The target was the DNA replication and repair protein RecF from Pseudoalteromonas atlantica.

Target sequence: MKLDSVQIRNLRNLQHVTFKPSHGVNFILGINGSGKSSILEAIHYLGFGRSFRTSKHKNVIQNEQESFTVFCECLEDSTTQRLGLSRSINDTVSVSINGIKGNKVSDLVSLLPVQIFTPQSSDILLGAPKLRRKYIDWCLFHVEHSFLTCSNAYSRLLKHNNALCRKQQVGYANPQRVYWTDLLAQYGSELTEFRNAMMTRLIPLITSNLAQFLPEFCVEISYYRGWEKGLELNEALTKSADRDYKNGYISVGPHKADVRFKISGKPAQEVLSRGQLRMLVAALQLATTQCLMSYTQKTCIFLLDDVGAELDAAKREVFIDRLLESNTQLFVTAIEEHQLEFIDKYQNKKMFHVEHGQVREES

Starting nanobody, numbered sequentially along the chain: EVQLVESGGGLVQPGRSLTLSCAASGFTFSEYDMGWYRQAPGKQRELVALIYGGSTLYADSVKGRFTISRDNAKNSIYLQMNSLRPEDTALYYCAAETTWLFSGTEDTDYWGQGTQVTVSS

Folding the sequences together gives this model.
Amino acid sequence: MKLDSVQIRNLRNLQHVTFKPSHGVNFILGINGSGKSSILEAIHYLGFGRSFRTSKHKNVIQNEQESFTVFCECLEDSTTQRLGLSRSINDTVSVSINGIKGNKVSDLVSLLPVQIFTPQSSDILLGAPKLRRKYIDWCLFHVEHSFLTCSNAYSRLLKHNNALCRKQQVGYANPQRVYWTDLLAQYGSELTEFRNAMMTRLIPLITSNLAQFLPEFCVEISYYRGWEKGLELNEALTKSADRDYKNGYISVGPHKADVRFKISGKPAQEVLSRGQLRMLVAALQLATTQCLMSYTQKTCIFLLDDVGAELDAAKREVFIDRLLESNTQLFVTAIEEHQLEFIDKYQNKKMFHVEHGQVREES
Amino acid sequence: EVQLVESGGGLVQPGRSLTLSCAASGFTFSEYDMGWYRQAPGKQRELVALIYGGSTLYADSVKGRFTISRDNAKNSIYLQMNSLRPEDTALYYCAAETTWLFSGTEDTDYWGQGTQVTVSS
Repeated sequence: MKLDSVQIRNLRNLQHVTFKPSHGVNFILGINGSGKSSILEAIHYLGFGRSFRTSKHKNVIQNEQESFTVFCECLEDSTTQRLGLSRSINDTVSVSINGIKGNKVSDLVSLLPVQIFTPQSSDILLGAPKLRRKYIDWCLFHVEHSFLTCSNAYSRLLKHNNALCRKQQVGYANPQRVYWTDLLAQYGSELTEFRNAMMTRLIPLITSNLAQFLPEFCVEISYYRGWEKGLELNEALTKSADRDYKNGYISVGPHKADVRFKISGKPAQEVLSRGQLRMLVAALQLATTQCLMSYTQKTCIFLLDDVGAELDAAKREVFIDRLLESNTQLFVTAIEEHQLEFIDKYQNKKMFHVEHGQVREES
Repeated sequence: EVQLVESGGGLVQPGRSLTLSCAASGFTFSEYDMGWYRQAPGKQRELVALIYGGSTLYADSVKGRFTISRDNAKNSIYLQMNSLRPEDTALYYCAAETTWLFSGTEDTDYWGQGTQVTVSS
């Protein structure tokens, strides 16, 4: 599904903005503080139900306003859909799909696969394993219809089992601990099956993309499921039980999973420069875009924040070309027009200028 | 302001029934998964029932006797408690639990103040 029009109200410095993007590539020019990243944040909010810039929804609402709103019109199979999200200071969220209110955020997000590449995107490699688990789980959410229910059930059972571990640590025992541990193992095993299948799909795509983005390296990609090989999850949970109750948390399972990237036996983040790490992230995100198109026929909306600072000219052109080949709608921010000298080759494009929270289409 | 307000507790004889209610406000109720927890004197808070994504989970000790239900139109959840036993005596809490992936929830769970259920003759 591609955006035909976007309307933003009371989001940071964007009081009332309306624009009609190209289905191809959209270049958004503006100085820092003009509102260009806030336009990406609005589109990101439609695709994630949250900001990529802050965890606090109040920071997204324009000063002295009660709420922000993002509306869009989208084309799907020659049918126009109207999607809206509003979030208020009092943490009320409202989703509208074709004029019908009361929808869940997950209903909206499932319609609009959005990915973003920012200066902070290297955190997927440099940060904690949870960021690499989110990478897999984004793809699963859009490809596997039962994934969200399974993932949420596991997370709740994990919270409960951790609470039981903390009480056992102080000598209190819950007679139902075997019951809750068996449920945790059941959902954890199912979650792991989803993730294993997804990694089998993603690894060949990532490897192919790396041959183009980092041809000088052989990156070994592996998935650690979160417990030792050769055990079922219930066996692993039983084996760790005494340690877990002493330490006050469940130490094995898919919540401990990770994706590992190695070069000659060393972690890739210890070998690669910052620019090379950005290329590895680009290869990862291109792979999820390719996987989404291959298994669901869904188009991705892809946001490139500050492209001139993050990628050299040759690499940014290759990345954009590969994304467009996957039938992706692109939104690319830059500070200066010379950072976009390669754009003349794209036929389906638009240029927008952002000044003081106002958006103007160029020709 | 987030509020979860439990009601329907009281003193009841063994084998009788009670229905607990929890009214929610100040957040988008439908985005959260909901649960009932209980805490007896001198014990830790324990999970009683969860309702999530159209599914339910129950503690083994209440399975077949208690039923959780949810009404998004009234921003409310309920716990029907049948065949009550003295060991069900506790302070019962309503909780709104985050689902952090692709949801409209904040990163923080919300808790009610609790309603007392006492089962004795």

All structures and changes in binding here were computed, not measured.

## Mutant 1: all three CDRs

The T28L/D33Q/Y58M/T99Q/S103I mutant was predicted to behave as a poorer binder than the starting design, which remained the incumbent. Neither could be placed reliably on RecF, so contacts offered no explanation.

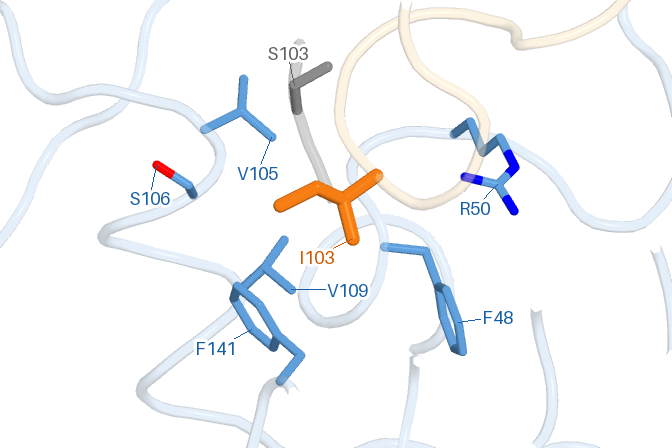
S103I near target F48, R50, V109 and F141, with the old side chain gray, the new one orange and target residues blue. Each close-up shows one of several predicted models, with close polar atoms joined by dashes; the discussion ignores those that don't recur across predictions.

## Mutant 2: CDR1 and CDR3

The prediction for M34Y/G35S/L101F/F102E/D107S put its effect on binding as slightly favorable, and it became the incumbent. The nanobody now had a credible pose, with its F101 against target V109 and F141 and its E102 forming salt bridges to target R50 and K134. Matching a hydrophobic patch and the basic residues beside it plausibly helped, though no mutation was isolated. The other new residues made no consistent contact.

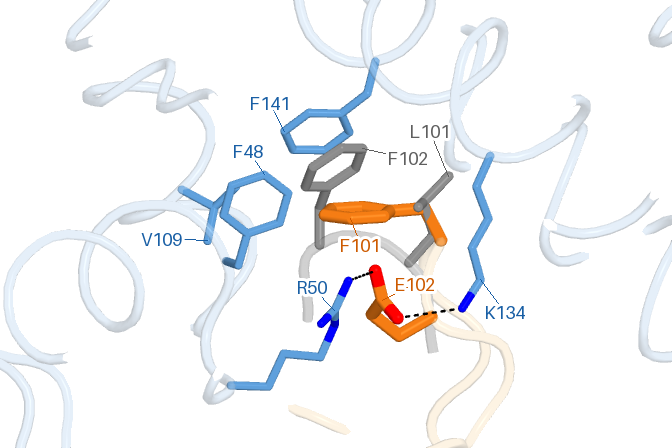
F102E and L101F near target R50, V109, K134 and F141, with the old binder overlaid on the new pose.

## Mutant 3: positions 101, 102 and 107

The computed effect of F101Y/E102T/S107D on binding, judged against the incumbent, was a reduction, so it was dropped. The pose became uncertain again. Threonine lacked the charge to pair with target R50 and K134, and tyrosine's hydroxyl may have suited the hydrophobic patch poorly.

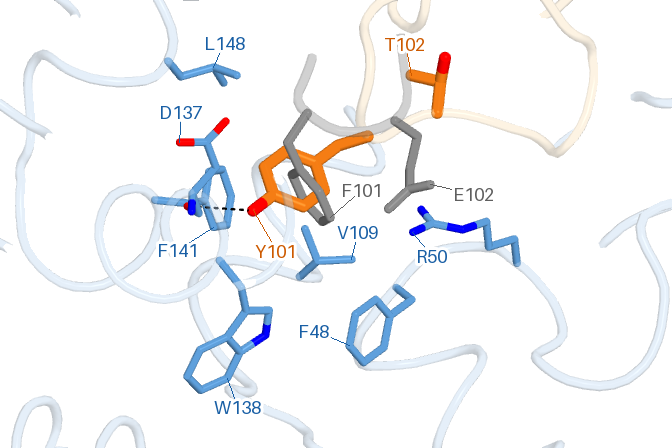
F101Y and E102T near target F48, R50, V109 and F141.

## Mutant 4: moving a tryptophan

In the modelled complex, S30N/T99I/W100D/E102W was an affinity-enhancing change and became the incumbent. Binder W102 traded the salt bridges for packing against target W138 and F141, N30 hydrogen-bonded to the backbone of target G102, and I99 lay against target S155 and R156.

These gains apparently outweighed the losses, which included binder W100's packing with target F48, V105 and V109, and binder Y52's hydrogen bond to target Y187. Binder F101 also lost steady contact, leaving W102 to occupy the aromatic patch.

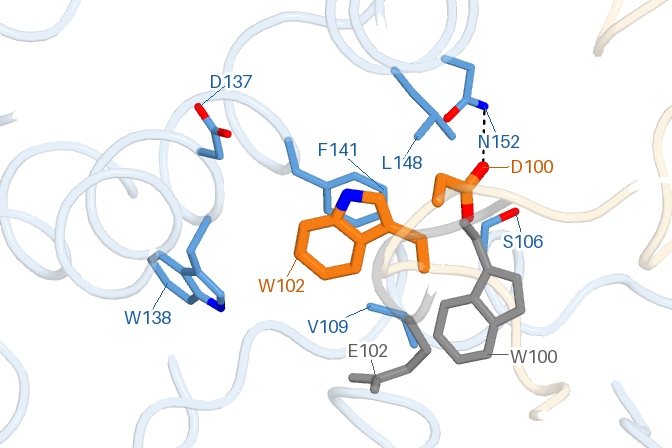
E102W and W100D near target V109, W138 and F141, with the old binder overlaid on the new pose.

## Mutant 5: acidic residues and a glycine

The D33E/D100L/G104Y/E106Q mutant was predicted to be a severely compromised binder and was discarded. It had no dependable pose. Binder D33 had formed a salt bridge with target R156, while the other positions had made little or no contact. Lengthening that acid, or losing glycine's flexibility in CDR3, could have disturbed the fit.

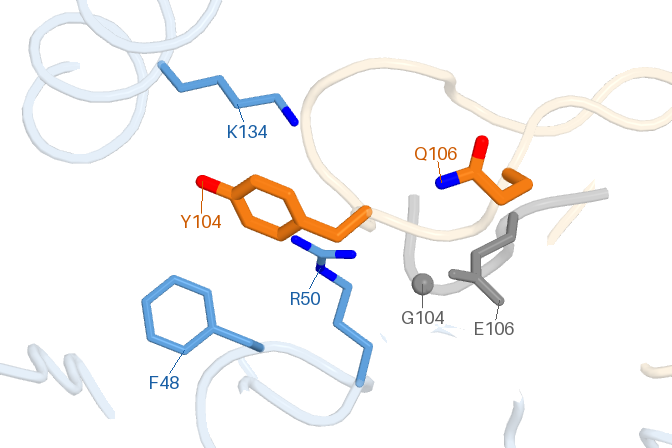
G104Y and E106Q near target F48, R50 and K134, with the old binder overlaid on the new pose.

## Mutant 6: position 105

The prediction for T105Y showed essentially no effect on binding, and the incumbent stayed. Neither side chain made lasting contact with RecF, so the added ring presumably had nothing to bury itself against.

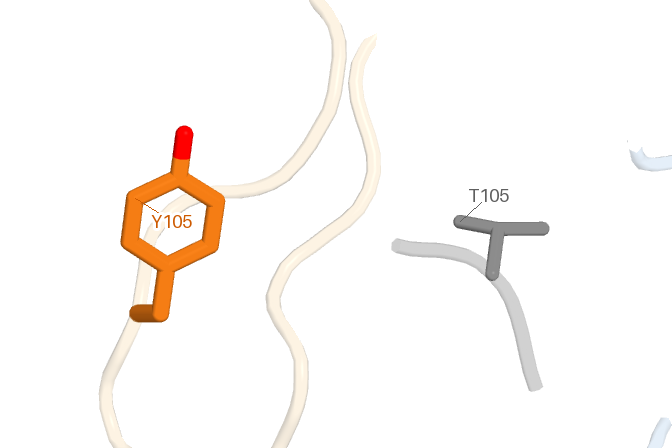
T105Y, with the old binder overlaid on the new pose and no target residue close enough to draw.

## Mutant 7: an aromatic swap with arginine

Against the incumbent, the computed effect of F101W/W102F/T105R on binding was neutral, and it was not kept. Binder W101 reached target D137, F141, F147 and L148, where F101 had been unengaged. Binder F102 retained the packing with target W138 and F141, adding target V109 and a backbone hydrogen bond to target R50.

Binder R105 paired with target D91 but also sat near target R87, a possible source of repulsion. More contacts did not mean better predicted binding.

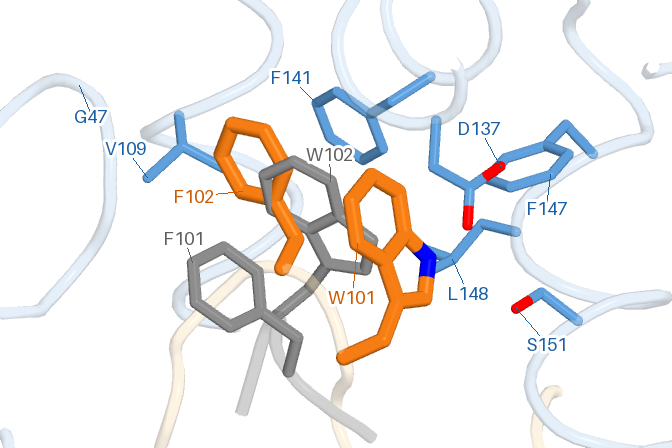
W102F and F101W near target V109, D137, F141, F147 and L148.

## Mutant 8: positions 57, 100 and 101

In the modelled complex, L57Q/D100Q/F101Y was a strongly affinity-reducing change and was rejected. No reliable pose remained. Binder L57 had rested against target L157 and Y187, a largely hydrophobic surface that glutamine probably suited less well. Binder D100 and F101 had made little contact, although F101Y had also featured in mutant 3 and could have shared the blame.

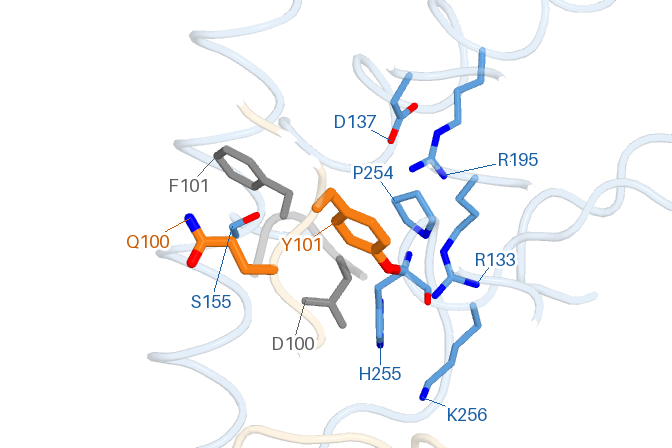
F101Y and D100Q near target R133, D137 and S155, with the old binder overlaid on the new pose.

## Mutant 9: an aromatic swap with polar changes

The F101W/W102F/S103T/T105E/E106T mutant was predicted to behave as a greatly improved binder and became the incumbent. Binder W101 nestled against target F48, V109 and F141 and hydrogen-bonded to the backbone of target F48, which an indole can do and a phenyl ring cannot. Binder F102 settled against target F48, K134 and W138.

Binder T103 and T106 met target K134 and S155 respectively, while some CDR1 contacts disappeared. The same aromatic swap had been neutral in mutant 7, suggesting that the neighboring loop residues influenced how the rings were seated.

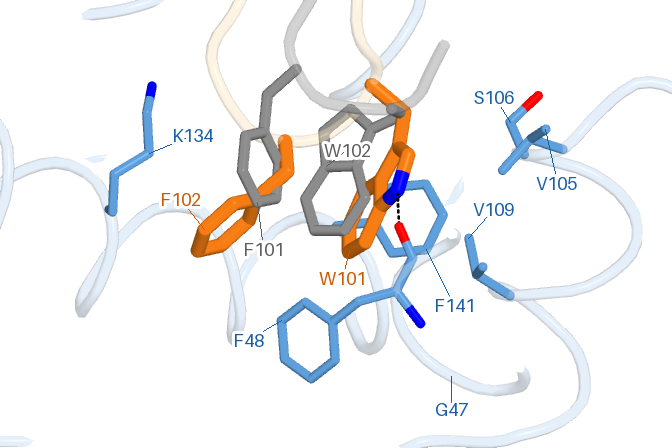
F101W and W102F near target F48, V109, K134 and F141.

## Mutant 10: serine and threonine

The prediction for T103S/S107T gave a slightly unfavorable effect on binding, so the incumbent stayed. Without its methyl group, binder residue 103 only grazed target K134, while residue 107 remained marginal to target K159. Binder Q44 also lost contact with target K167. These small packing losses may have explained the dip.

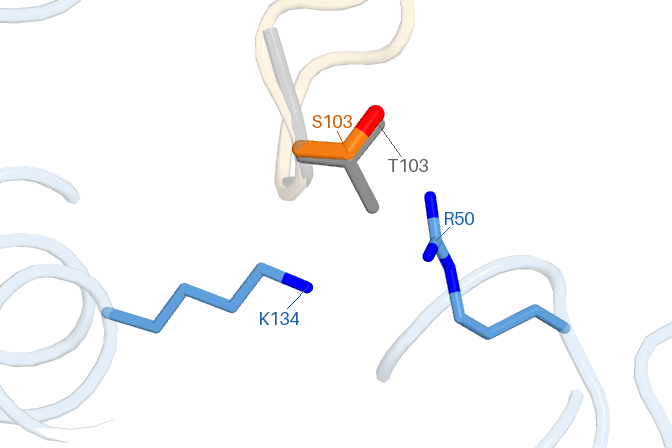
T103S beside target R50 and K134.

## Mutant 11: reversing the swap

The computed effect of W101F/F102W/T103S, relative to the incumbent, was a reduction in binding, and it was dropped. Both rings stayed on the hydrophobic patch, and binder W102 took over the hydrogen bond to the backbone of target F48. However, binder positions 102 and 103 no longer packed against target K134. The order of the rings seemed to matter in this loop, though T103S confounded the comparison.

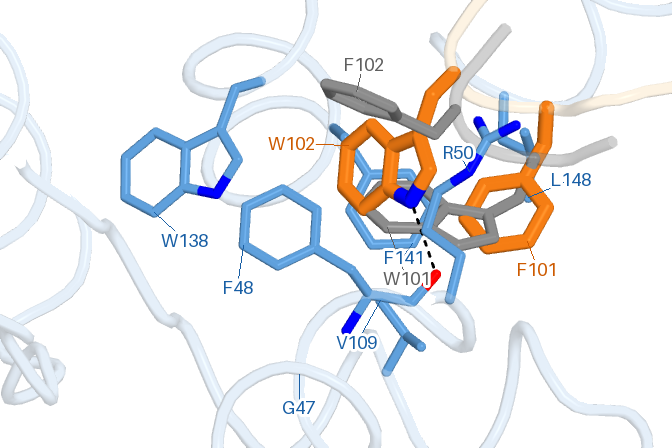
W101F and F102W near target F48, V109, W138 and F141.

## Mutant 12: mostly CDR2

In the modelled complex, Y52L/S55D/Y58K/T106N was affinity-neutral and was not carried forward. Binder L52 kept contact with target A153, D55 gained a hydrogen bond to target Y187, and residue 106 shifted from target S155 to K159. Binder K58 preserved the bond to target Y179, which used the binder's backbone. Binder D33 lost its salt bridges to target K104 and R156, perhaps cancelling the gains.

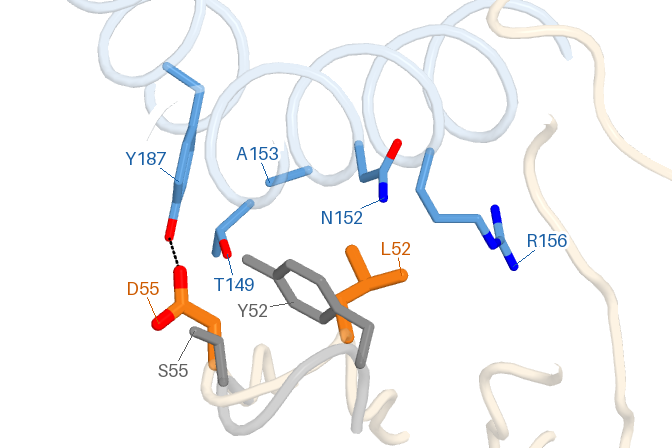
Y52L and S55D near target T149, A153, R156 and Y187.

## Mutant 13: positions 31, 58, 99 and 102

The E31Q/Y58V/I99Q/F102W mutant was predicted to be a weaker binder and was set aside. Binder Q31 gained hydrogen bonds to the backbone of target V93 and N103, and binder Q99 to target N152 and R156. Binder W102 kept phenylalanine's packing partners. The contacts did not readily explain the decline, though the new hydrogen bonds may not have repaid the cost of stripping water from the amides.

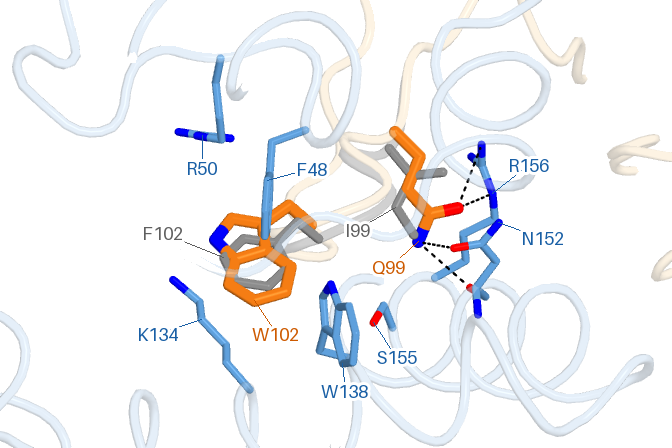
F102W and I99Q near target F48, W138, N152 and R156.

## Mutant 14: position 50 and CDR3

The prediction for L50F/T103S/T108D/D109Q put its effect on binding as slightly favorable, making it the incumbent. Binder F50 kept leucine's contact with target R156 and extended to target L157. Binder residue 108 lost its hydrogen bond to target K159, but binder E97 and E105 gained salt bridges to target K159 and K130 respectively. Either the broader packing or the charge pairing could have helped.

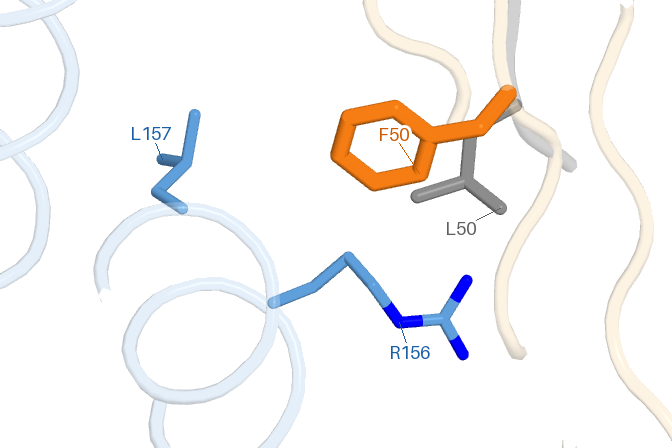
L50F beside target R156 and L157.

## Mutant 15: position 103

Judged against the incumbent, the computed effect of S103T on binding was neutral, so serine stayed. Threonine restored packing with target K134, while the salt bridge between binder E105 and target K130 disappeared. Tested alone in this background, the methyl group made little net difference.

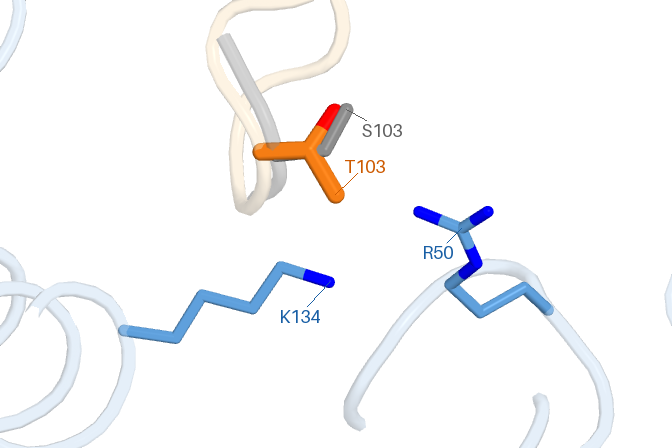
S103T beside target R50 and K134.

## Mutant 16: positions 59, 101 and 106

In the modelled complex, A59M/W101N/T106P sharply reduced affinity and was rejected. The nanobody no longer had a trustworthy pose. Asparagine probably could not replace tryptophan's broad contact with target F48, V109 and F141. Proline also removed a hydroxyl where binder T106 had hydrogen-bonded to target K159, and methionine may have crowded target Y179 and W180, so the cause was not isolated.

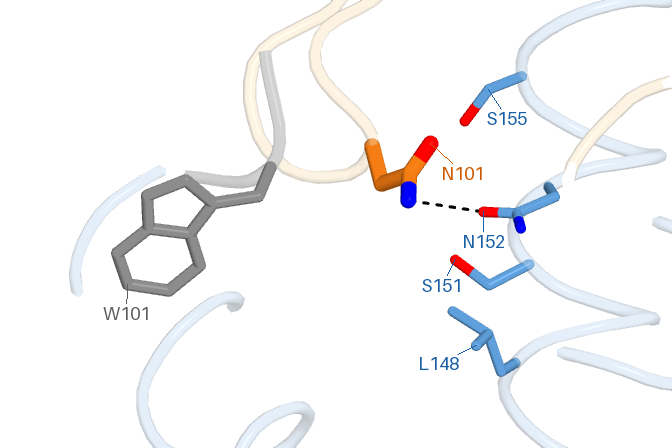
W101N near target L148, S151, N152 and S155, with the old binder overlaid on the new pose.

## What the predictions favored

The best design was mutant 14, which had a confidently modelled interface and was predicted to bind far better than the start.

Final sequence: EVQLVESGGGLVQPGRSLTLSCAASGFTFNEYDYSWYRQAPGKQRELVAFIYGGSTLYADSVKGRFTISRDNAKNSIYLQMNSLRPEDTALYYCAAETIDWFSGETSDQYWGQGTQVTVSS

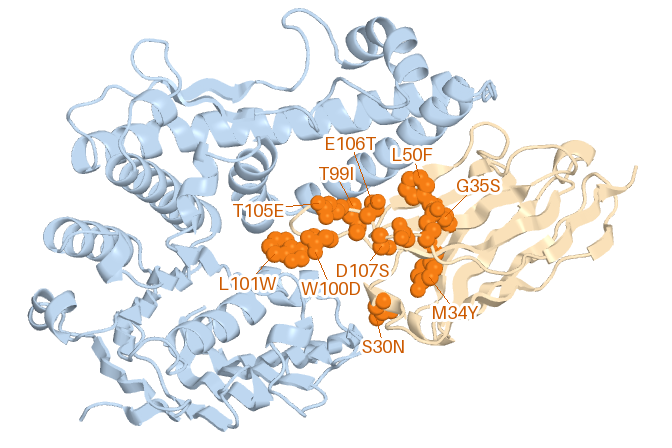
The final complex, with RecF pale blue, the nanobody pale orange and side chains that differ from the start as orange spheres.

The predictions favored aromatic CDR3 residues on the hydrophobic patch formed by target F48, V109, W138 and F141. The preferred arrangement was binder W101, supplying both bulk and a hydrogen bond, followed by F102, although its advantage appeared to depend on the surrounding loop. Hydrophobic binder residues F50, L57 and I99 covered another surface, along target N152, R156, L157 and Y187.

Around that packing, the favored design met RecF's basic residues with acids: binder D33 and E97 with target R156, E97 also with target K159, D100 with target R50, and E105 with target K130. Small polar side chains added hydrogen bonds, from binder N30 to the backbone of target G102 and from binder T106 to target K159. The framework took part too, with binder L47 against target H160 and W180. Binder position 103 accepted serine or threonine.

Most mutations came in groups, so the cautions are inferences. The predictions argued against a small polar residue or tyrosine at binder position 101, glutamine in place of the hydrophobic residues at 57 or 99, and changes likely to constrain CDR3, such as a bulky residue at 104 or proline at 106.